# Designing a minibinder for an importin N-terminal domain-containing protein

Target, from Euphyllophyta: MAFSSADLLAVCGLLEKALSQDESLRKPAESALTAGENNPGFCSLLLEIMASKDINVNSSARWLASVYLKNNINHCWRVRRDSPVTDEEKSYVRNKLLDLIREENSQIAVQLALVICKIARFDYPKEW

Starting minibinder: MTREEIYARYEHDKIAALAVLRFFVRNNGKLTKREVRIWVIGFREFLKEMSEEEGIDNEESERLREIITKEFKRELQKLVV

Modelled complex:
Amino acid sequence: MAFSSADLLAVCGLLEKALSQDESLRKPAESALTAGENNPGFCSLLLEIMASKDINVNSSARWLASVYLKNNINHCWRVRRDSPVTDEEKSYVRNKLLDLIREENSQIAVQLALVICKIARFDYPKEW
Amino acid sequence: MTREEIYARYEHDKIAALAVLRFFVRNNGKLTKREVRIWVIGFREFLKEMSEEEGIDNEESERLREIITKEFKRELQKLVV
């Protein structure tokens, strides 16, 4: 995908701030994450964070990435005009999710199953 | 929504999720018992979330979700090692 390590780090930082009890950190980060779905490639980036084995990405951040991914899918997956999620990105996400079914972290694995079910509701049988 | 319409939607969700998992198993080997438990939990949560978003979460739809989830689990158990 066409996102950088800097993009990944920036979004991980936002997820950590969105988990903060400090409202002055949390609310701006939540707003930025919600607006992020307007950026092409955001769906793929959230999935990469969710799947990450990087020691700098804790399981709470991975879980929260799944929340924003589910919202992104709800809002953008079937929007035809001006959708930030292209057919190419949808194909990438679908294939990546299949690679992740063996996830060892139970909390993340449940979220992966839920995400797959959401996409399958929209894309089965025609696109998946 | 009528009871029949809700059931049909959940039935579609079950069929769709099973199709994905059957494709996965065909190419990657059967599921473990742990994976079945995970998928049953995830599928149940998915149905609950979608029902809340659609405004159809009530006692009747909860019963339908339990019926469909049990059917899902039964089919997944056929995919276990």

Every structure and outcome here is a computer prediction, not a laboratory measurement.

## Candidate 1

Problem: Binder F46 rests against target L114, C117, K118 and R121, while binder E53 and E54 form salt bridges with K118 and R121, respectively. What happens with F to Y at position 46 and E to K at positions 53 and 54?

Solution: The candidate ranks level with the start, which remains the running best. Y46 keeps most of the packing. Both salt bridges disappear, suggesting that neither is essential here.

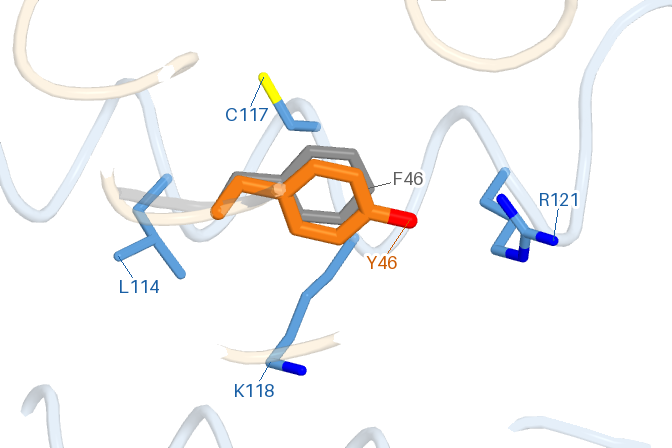
F to Y at position 46 beside target L114, C117, K118 and R121, with the old side chain gray, the new one orange and target residues blue. These views use one predicted model apiece and draw its polar contacts as dashes; the text goes by what most predictions agree on, which may be fewer bonds.

## Candidate 2

Problem: Binder R9 lies against target R121, K30 bonds through backbone to target R102, I38 touches target A109 and V110, and E53 pairs with target K118. How do R to M at position 9, K to N at 30, I to N at 38 and E to D at 53 fare?

Solution: The ranking holds steady. M9 removes a like-charge pairing and N38 adds a hydrogen bond to target S106, but the shorter D53 loses contact. Gains and losses may cancel.

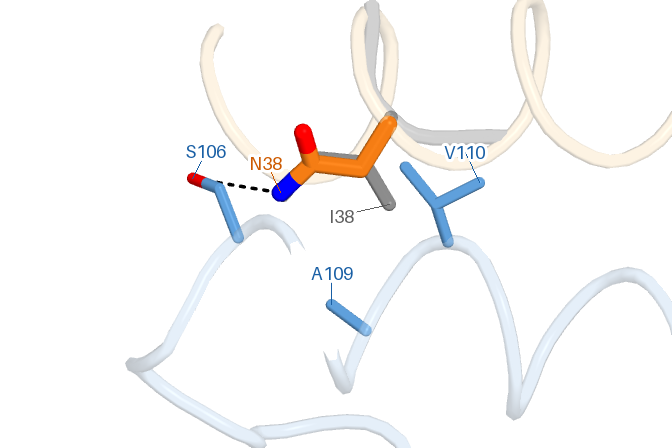
I to N at position 38, with target S106, A109 and V110.

## Candidate 3

Problem: Binder K14 and T69 have no lasting target contact, and K30 has its backbone bond to target R102. Do K to M at position 14, K to R at 30 and T to V at 69 matter?

Solution: Predicted stability is essentially unchanged. M14 and V69 stay off the interface, and R30 keeps the bond, probably because it needs no particular side chain.

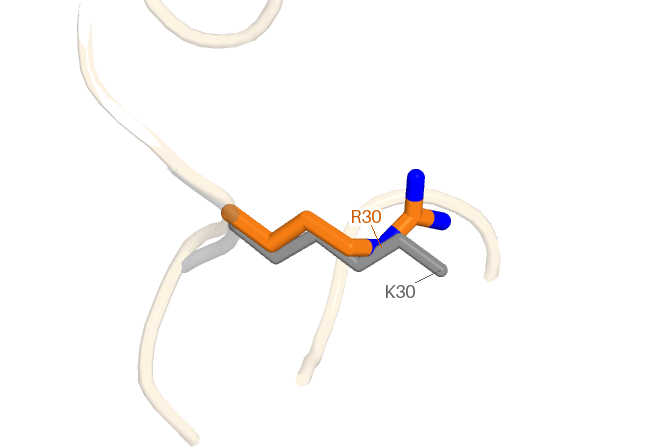
K to R at position 30, with no target residue close enough to draw.

## Candidate 4

Problem: Binder R9 meets target R121, H12 and A16 touch target Y124, and I41 touches target V110. What follows from R to D at position 9, H to S at 12, A to S at 16 and I to F at 41?

Solution: This one ties with the running best. S16 and F41 preserve their packing. D9 and S12 lose contact, so those positions seem peripheral.

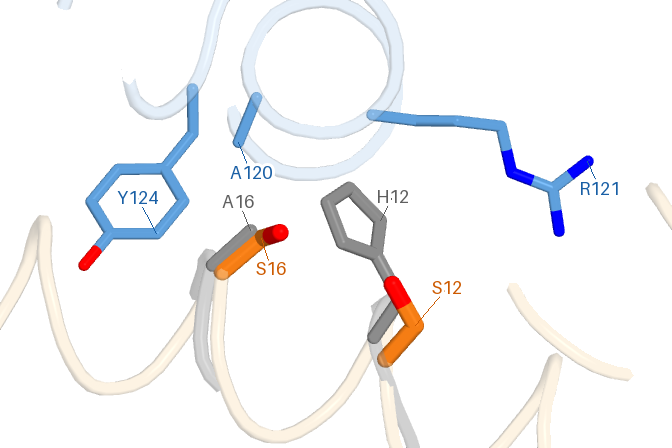
A to S at position 16 and H to S at 12, with target A120, R121 and Y124.

## Candidate 5

Problem: Binder G29 bonds through backbone to target R102, I38 touches target A109 and V110, and G42 grazes target V110, A113 and L114. What comes of G to Q at position 29, I to W at 38 and G to F at 42?

Solution: The candidate ranks worse. F42 packs against target A109, V110 and A113, and W38 against S106, but binder N28 and R34 lose hydrogen bonds to the target's R102–E104 loop. The rings may wedge the second binder helix away.

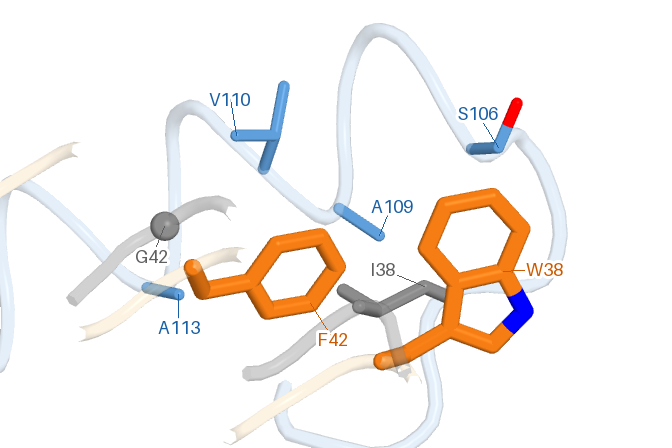
G to F at position 42 and I to W at 38, with target S106, A109, V110 and A113.

## Candidate 6

Problem: Binder F24 lies on target I101 and R102, F46 covers the patch around target C117, and E49 pairs with target K70 and K118. Where do F to Y at position 24, F to A at 46 and E to D at 49 leave the design?

Solution: It ranks about where it was. A46 touches only target L114, but Y24 hydrogen-bonds to R102, and D49 keeps its salt bridges while bonding to N74. These polar gains may offset the missing ring.

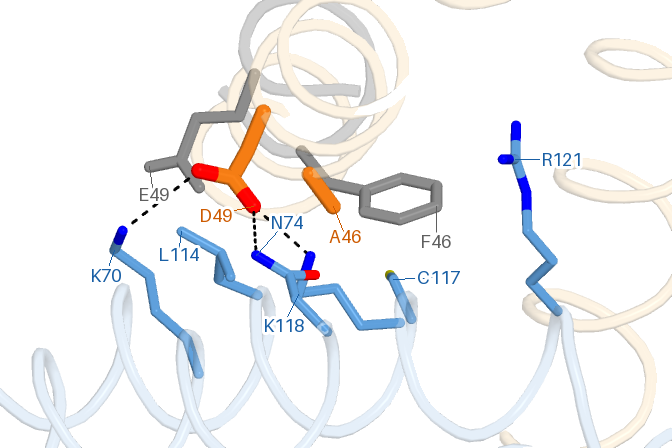
F to A at position 46 and E to D at 49, with target K70, N74, L114, C117, K118 and R121.

## Candidate 7

Problem: Binder D13 pairs with target R121, V20 touches target I116 and W128, and M50 lies against target K118 and R121. What is the effect of D to E at position 13, V to W at 20 and M to Y at 50?

Solution: The replacements are predicted to stabilize the complex, and all three enter the new running best. W20 spans target L98, I101 and I116, plausibly filling a hydrophobic surface better than valine. E13 and Y50 pack against target R121, which gains a salt bridge to binder E53 and loses its like-charged neighbor R9. No single replacement can be credited.

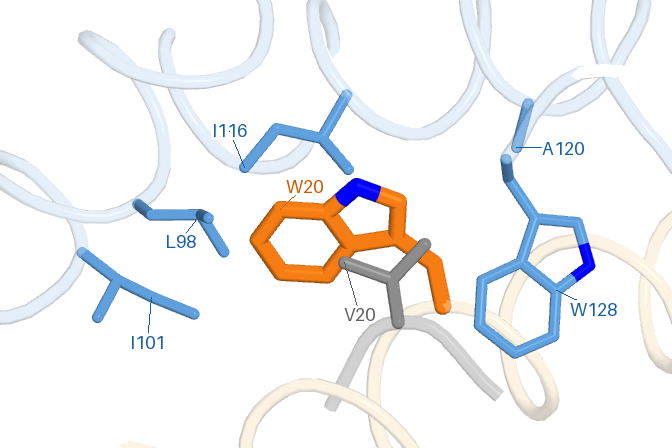
V to W at position 20, with target L98, I101, I116, A120 and W128.

## Candidate 8

Problem: In the updated design, binder A19 touches target Y124 and W128, K30 bonds to target R102, and Y50 leans on target R121. How about A to S at position 19, K to R at 30 and Y to E at 50?

Solution: There is no clear change in rank. S19 still touches Y124, and R30 keeps its backbone bond. E50 takes over from binder E53 in pairing with R121, apparently an even trade.

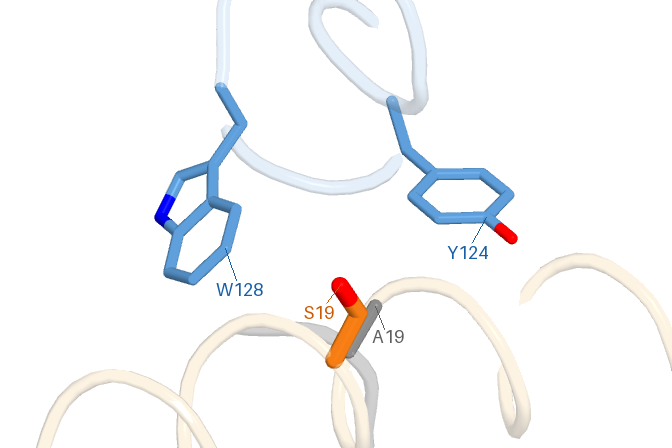
A to S at position 19, with target Y124 and W128.

## Candidate 9

Problem: Binder R34 hydrogen-bonds to target S106 and the backbone of E103 and E104. Binder E35 and E54 pair with target R102 and R121, respectively, and E45 skims target L114. What do R to T at position 34, E to Y at 35, E to W at 45 and E to D at 54 do?

Solution: They are predicted to destabilize the complex greatly. W45 packs against L114, D54 keeps its salt bridge, and Y35 bonds to the backbone of target I101 and R102. However, T34 loses contact, the R102 salt bridge goes, and binder G29 and K30 release R102. A weakened hold on this loop is the likely cost.

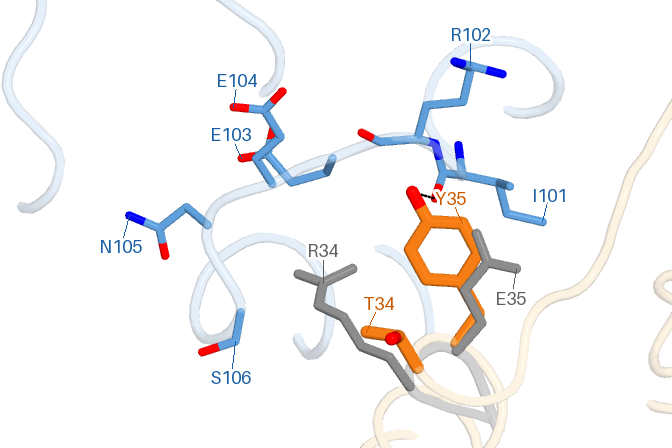
E to Y at position 35 and R to T at 34, with target I101 through S106.

## Candidate 10

Problem: Binder E13, F46 and E54 all contact target R121, and A16 sits against target A120 and Y124. What results from E to K at position 13, A to M at 16, F to R at 46 and E to K at 54?

Solution: The design ranks far worse, with no reliable binding arrangement from which to read contacts. Added positive charge facing target K118 and R121 is a plausible cause, although K54 was tolerated in candidate 1.

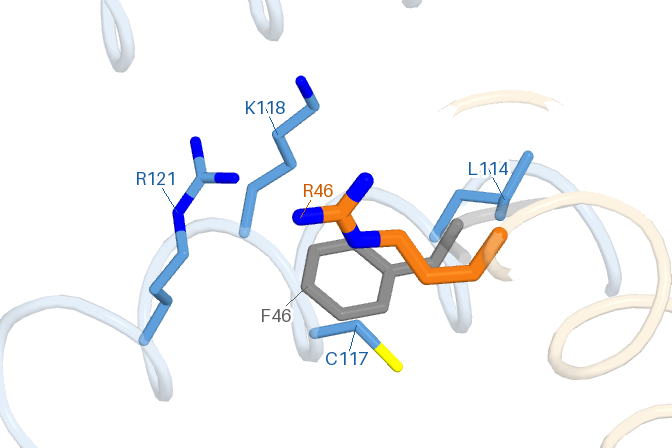
F to R at position 46, with target L114, C117, K118 and R121.

## Candidate 11

Problem: Binder F23 touches target W128, R34 holds the target's E103–S106 stretch, and G42 lies near target V110, A113 and L114. How does the complex respond to F to K at position 23, R to K at 34 and G to A at 42?

Solution: Its predicted stability barely moves. K23 bonds to the backbone of W128, while K34 only brushes the target. A42 packs against all its neighbors, so a methyl group appears to fit and may compensate.

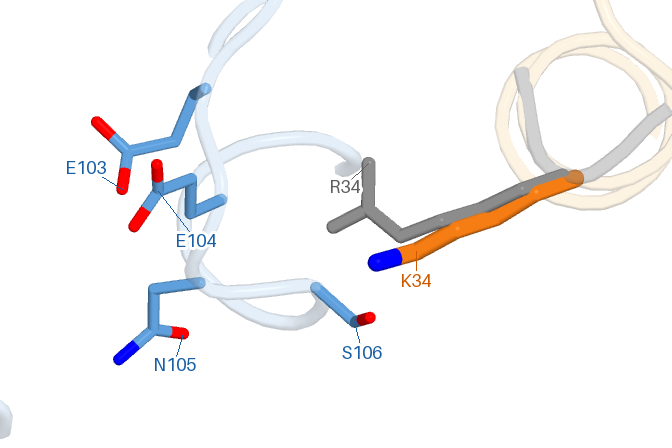
R to K at position 34, with target E103, E104, N105 and S106.

## Candidate 12

Problem: Binder I38 rests on target A109 and V110, G42 skims target A113, and E45 grazes target L114. What happens with I to R at position 38, G to L at 42 and E to D at 45?

Solution: A large destabilization is predicted. R38 bonds to the backbone of target E103, L42 packs against V110 and A113, and D45 makes no contact. Binder G29 and R34 lose hydrogen bonds to the target loop, echoing candidate 5 and suggesting crowding at 38 and 42.

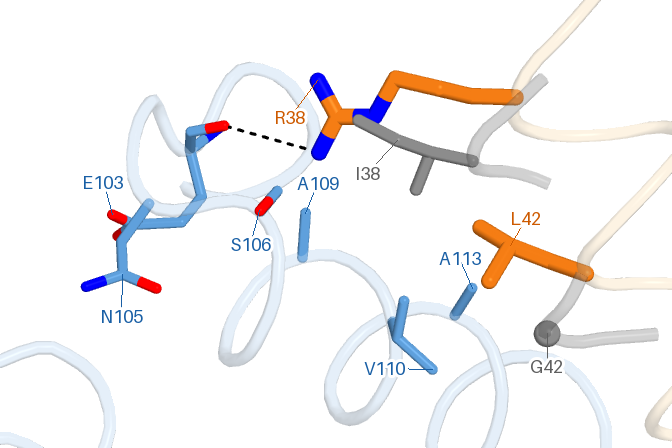
I to R at position 38 and G to L at 42, with target E103, N105, S106, A109, V110 and A113.

## Candidate 13

Problem: Binder I15 touches target Y124, R34 bonds to target E103, E104 and S106, and F46 spans target L114 to R121. How do I to L at position 15, R to N at 34 and F to M at 46 compare?

Solution: They rank worse. L15 keeps its contact, but N34 detaches and M46 touches only target C117. Earlier candidates tolerated reduced contact at either 34 or 46, so weakening both may be the trouble.

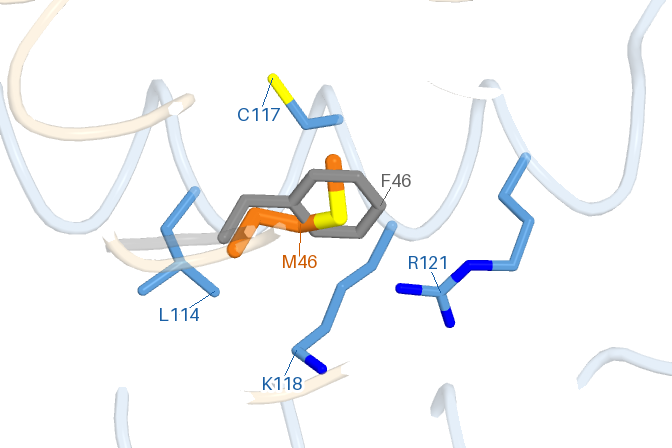
F to M at position 46, with target L114, C117, K118 and R121.

## Candidate 14

Problem: Binder A16 sits on target A120 and Y124, E35 pairs with target R102, and G42 lies close to target A113. What comes of A to L at position 16, E to W at 35 and G to F at 42?

Solution: The candidate ranks much worse, and its placement on the target is too uncertain to describe. Bulk at 42 and an aromatic ring at 35 both featured in earlier setbacks, making them suspects, though L16 could contribute.

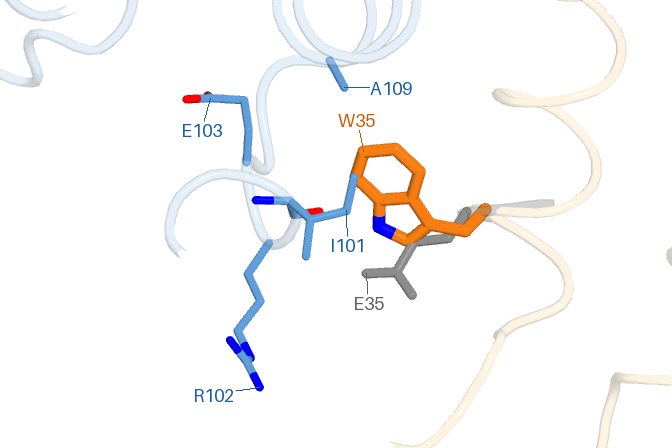
E to W at position 35, with target I101, R102, E103 and A109.

## Candidate 15

Problem: Binder A17 grazes target C117 and A120, L21 grazes target I101, and E53 bonds to target N74, K118 and R121. What follows from A to F at position 17, L to Y at 21 and E to N at 53?

Solution: The complex is predicted to be far less stable. F17 packs against C117 and R121, Y21 only skims C117, and N53 loses contact. Binder I15 and A16 leave target Y124, suggesting that the rings displace the first helix.

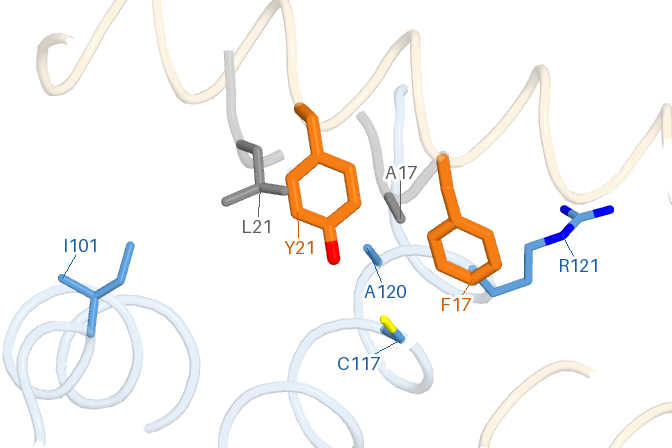
A to F at position 17 and L to Y at 21, with target I101, C117, A120 and R121.

## Candidate 16

Problem: Binder A17 lies near target C117, A19 touches target Y124 and W128, L31 has no lasting contact, and E49 pairs with target K70 and K118. What about A to E at position 17, A to G at 19, L to I at 31 and E to Q at 49?

Solution: This combination ranks worse. Neutral Q49 trades its salt bridges for a hydrogen bond to K118. E17 presses on C117 and G19 bonds through backbone to Y124, but binder I15 and A16 again lose their packing. Lost charge pairing and crowding at 17 may both contribute.

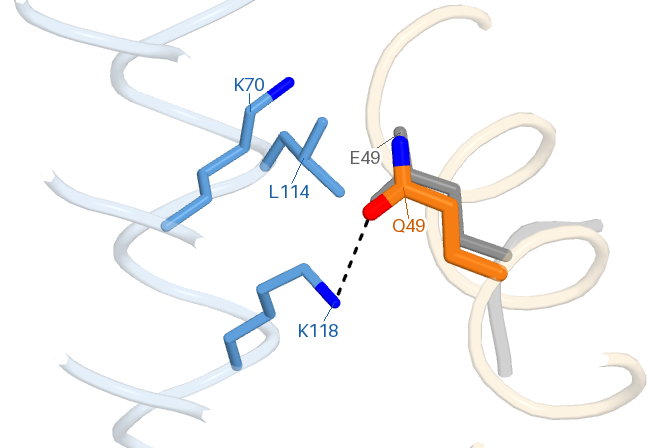
E to Q at position 49, with target K70, L114 and K118.

## Candidate 17

Problem: Binder I15 and A16 touch target Y124, F23 touches target W128, and K30 bonds to target R102. Where do I to T at position 15, A to H at 16, F to H at 23 and K to L at 30 lead?

Solution: The result is on a par with the running best. T15 and L30 lose contact, but H23 packs against Y124, and H16 bonds to the backbone of target A120 and Y124. Those bonds may explain why this larger residue is accommodated.

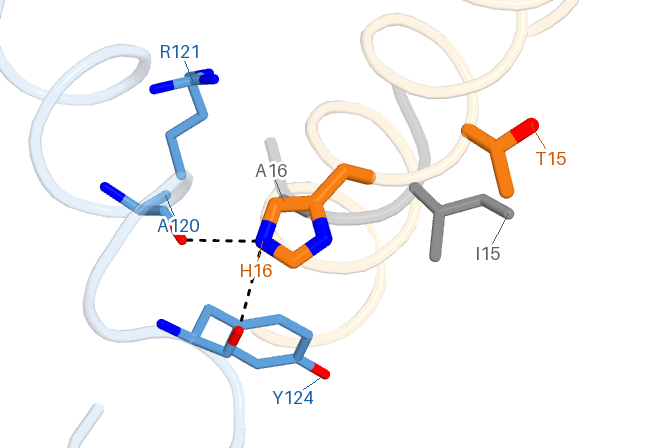
A to H at position 16 and I to T at 15, with target A120, R121 and Y124.

## Candidate 18

Problem: Binder A19 touches target Y124 and W128, F24 lies on target I101 and R102, I38 touches target A109 and V110, and E71 has no lasting contact. What is the effect of A to S at position 19, F to Y at 24, I to E at 38 and E to R at 71?

Solution: The candidate ranks better, and all four replacements are kept. Y24 hydrogen-bonds to R102 while still packing against I101. E38 retains its packing and takes over the bond to target S106 from binder R34. Pairing hydrogen bonds with packing may help, but Y24, S19 and a similar bond from N38 all appeared in ties, so the contacts do not fully explain the gain.

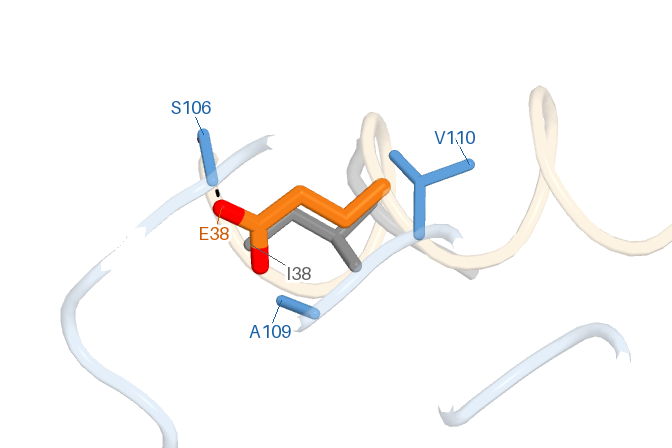
I to E at position 38, with target S106, A109 and V110.

## What this target wants

The best design overall is candidate 18, which carries the replacements from candidate 7 and ranks better than the start, with a confidently predicted interface.

Final sequence: MTREEIYARYEHEKIAALSWLRFYVRNNGKLTKREVREWVIGFREFLKEYSEEEGIDNEESERLREIITKRFKRELQKLVV

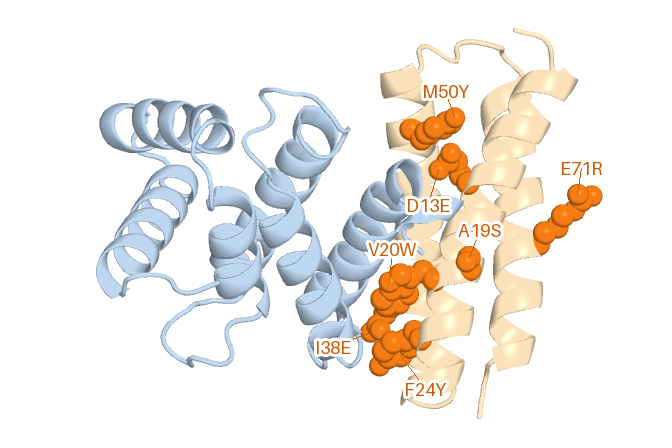
The whole final complex, with the target pale blue, the binder pale orange and side chains that differ from the start as orange spheres.

The predictions favor a large aromatic core, with binder W20, F23, Y24 and W39 covering target L98, I101, A113 and I116. Binder F46 covers the patch around target C117, though its ring is not always required.

At the target's R102–E104 loop, they favor the backbone bonds from binder positions 28 to 30, an acid at 35 and a long basic residue at 34. Position 38 suits a medium-sized side chain that can pack and bond to target S106. Facing target K70, K118 and R121, acids are favored, particularly at binder position 49, while 53 and 54 are more forgiving.

The models favor keeping binder positions 17 and 42 small. Bulk there, tryptophan or arginine at 38, rings at 35, leucine or methionine at 16, and heavy positive charge facing target R121 are best avoided, although each was tried only alongside other replacements.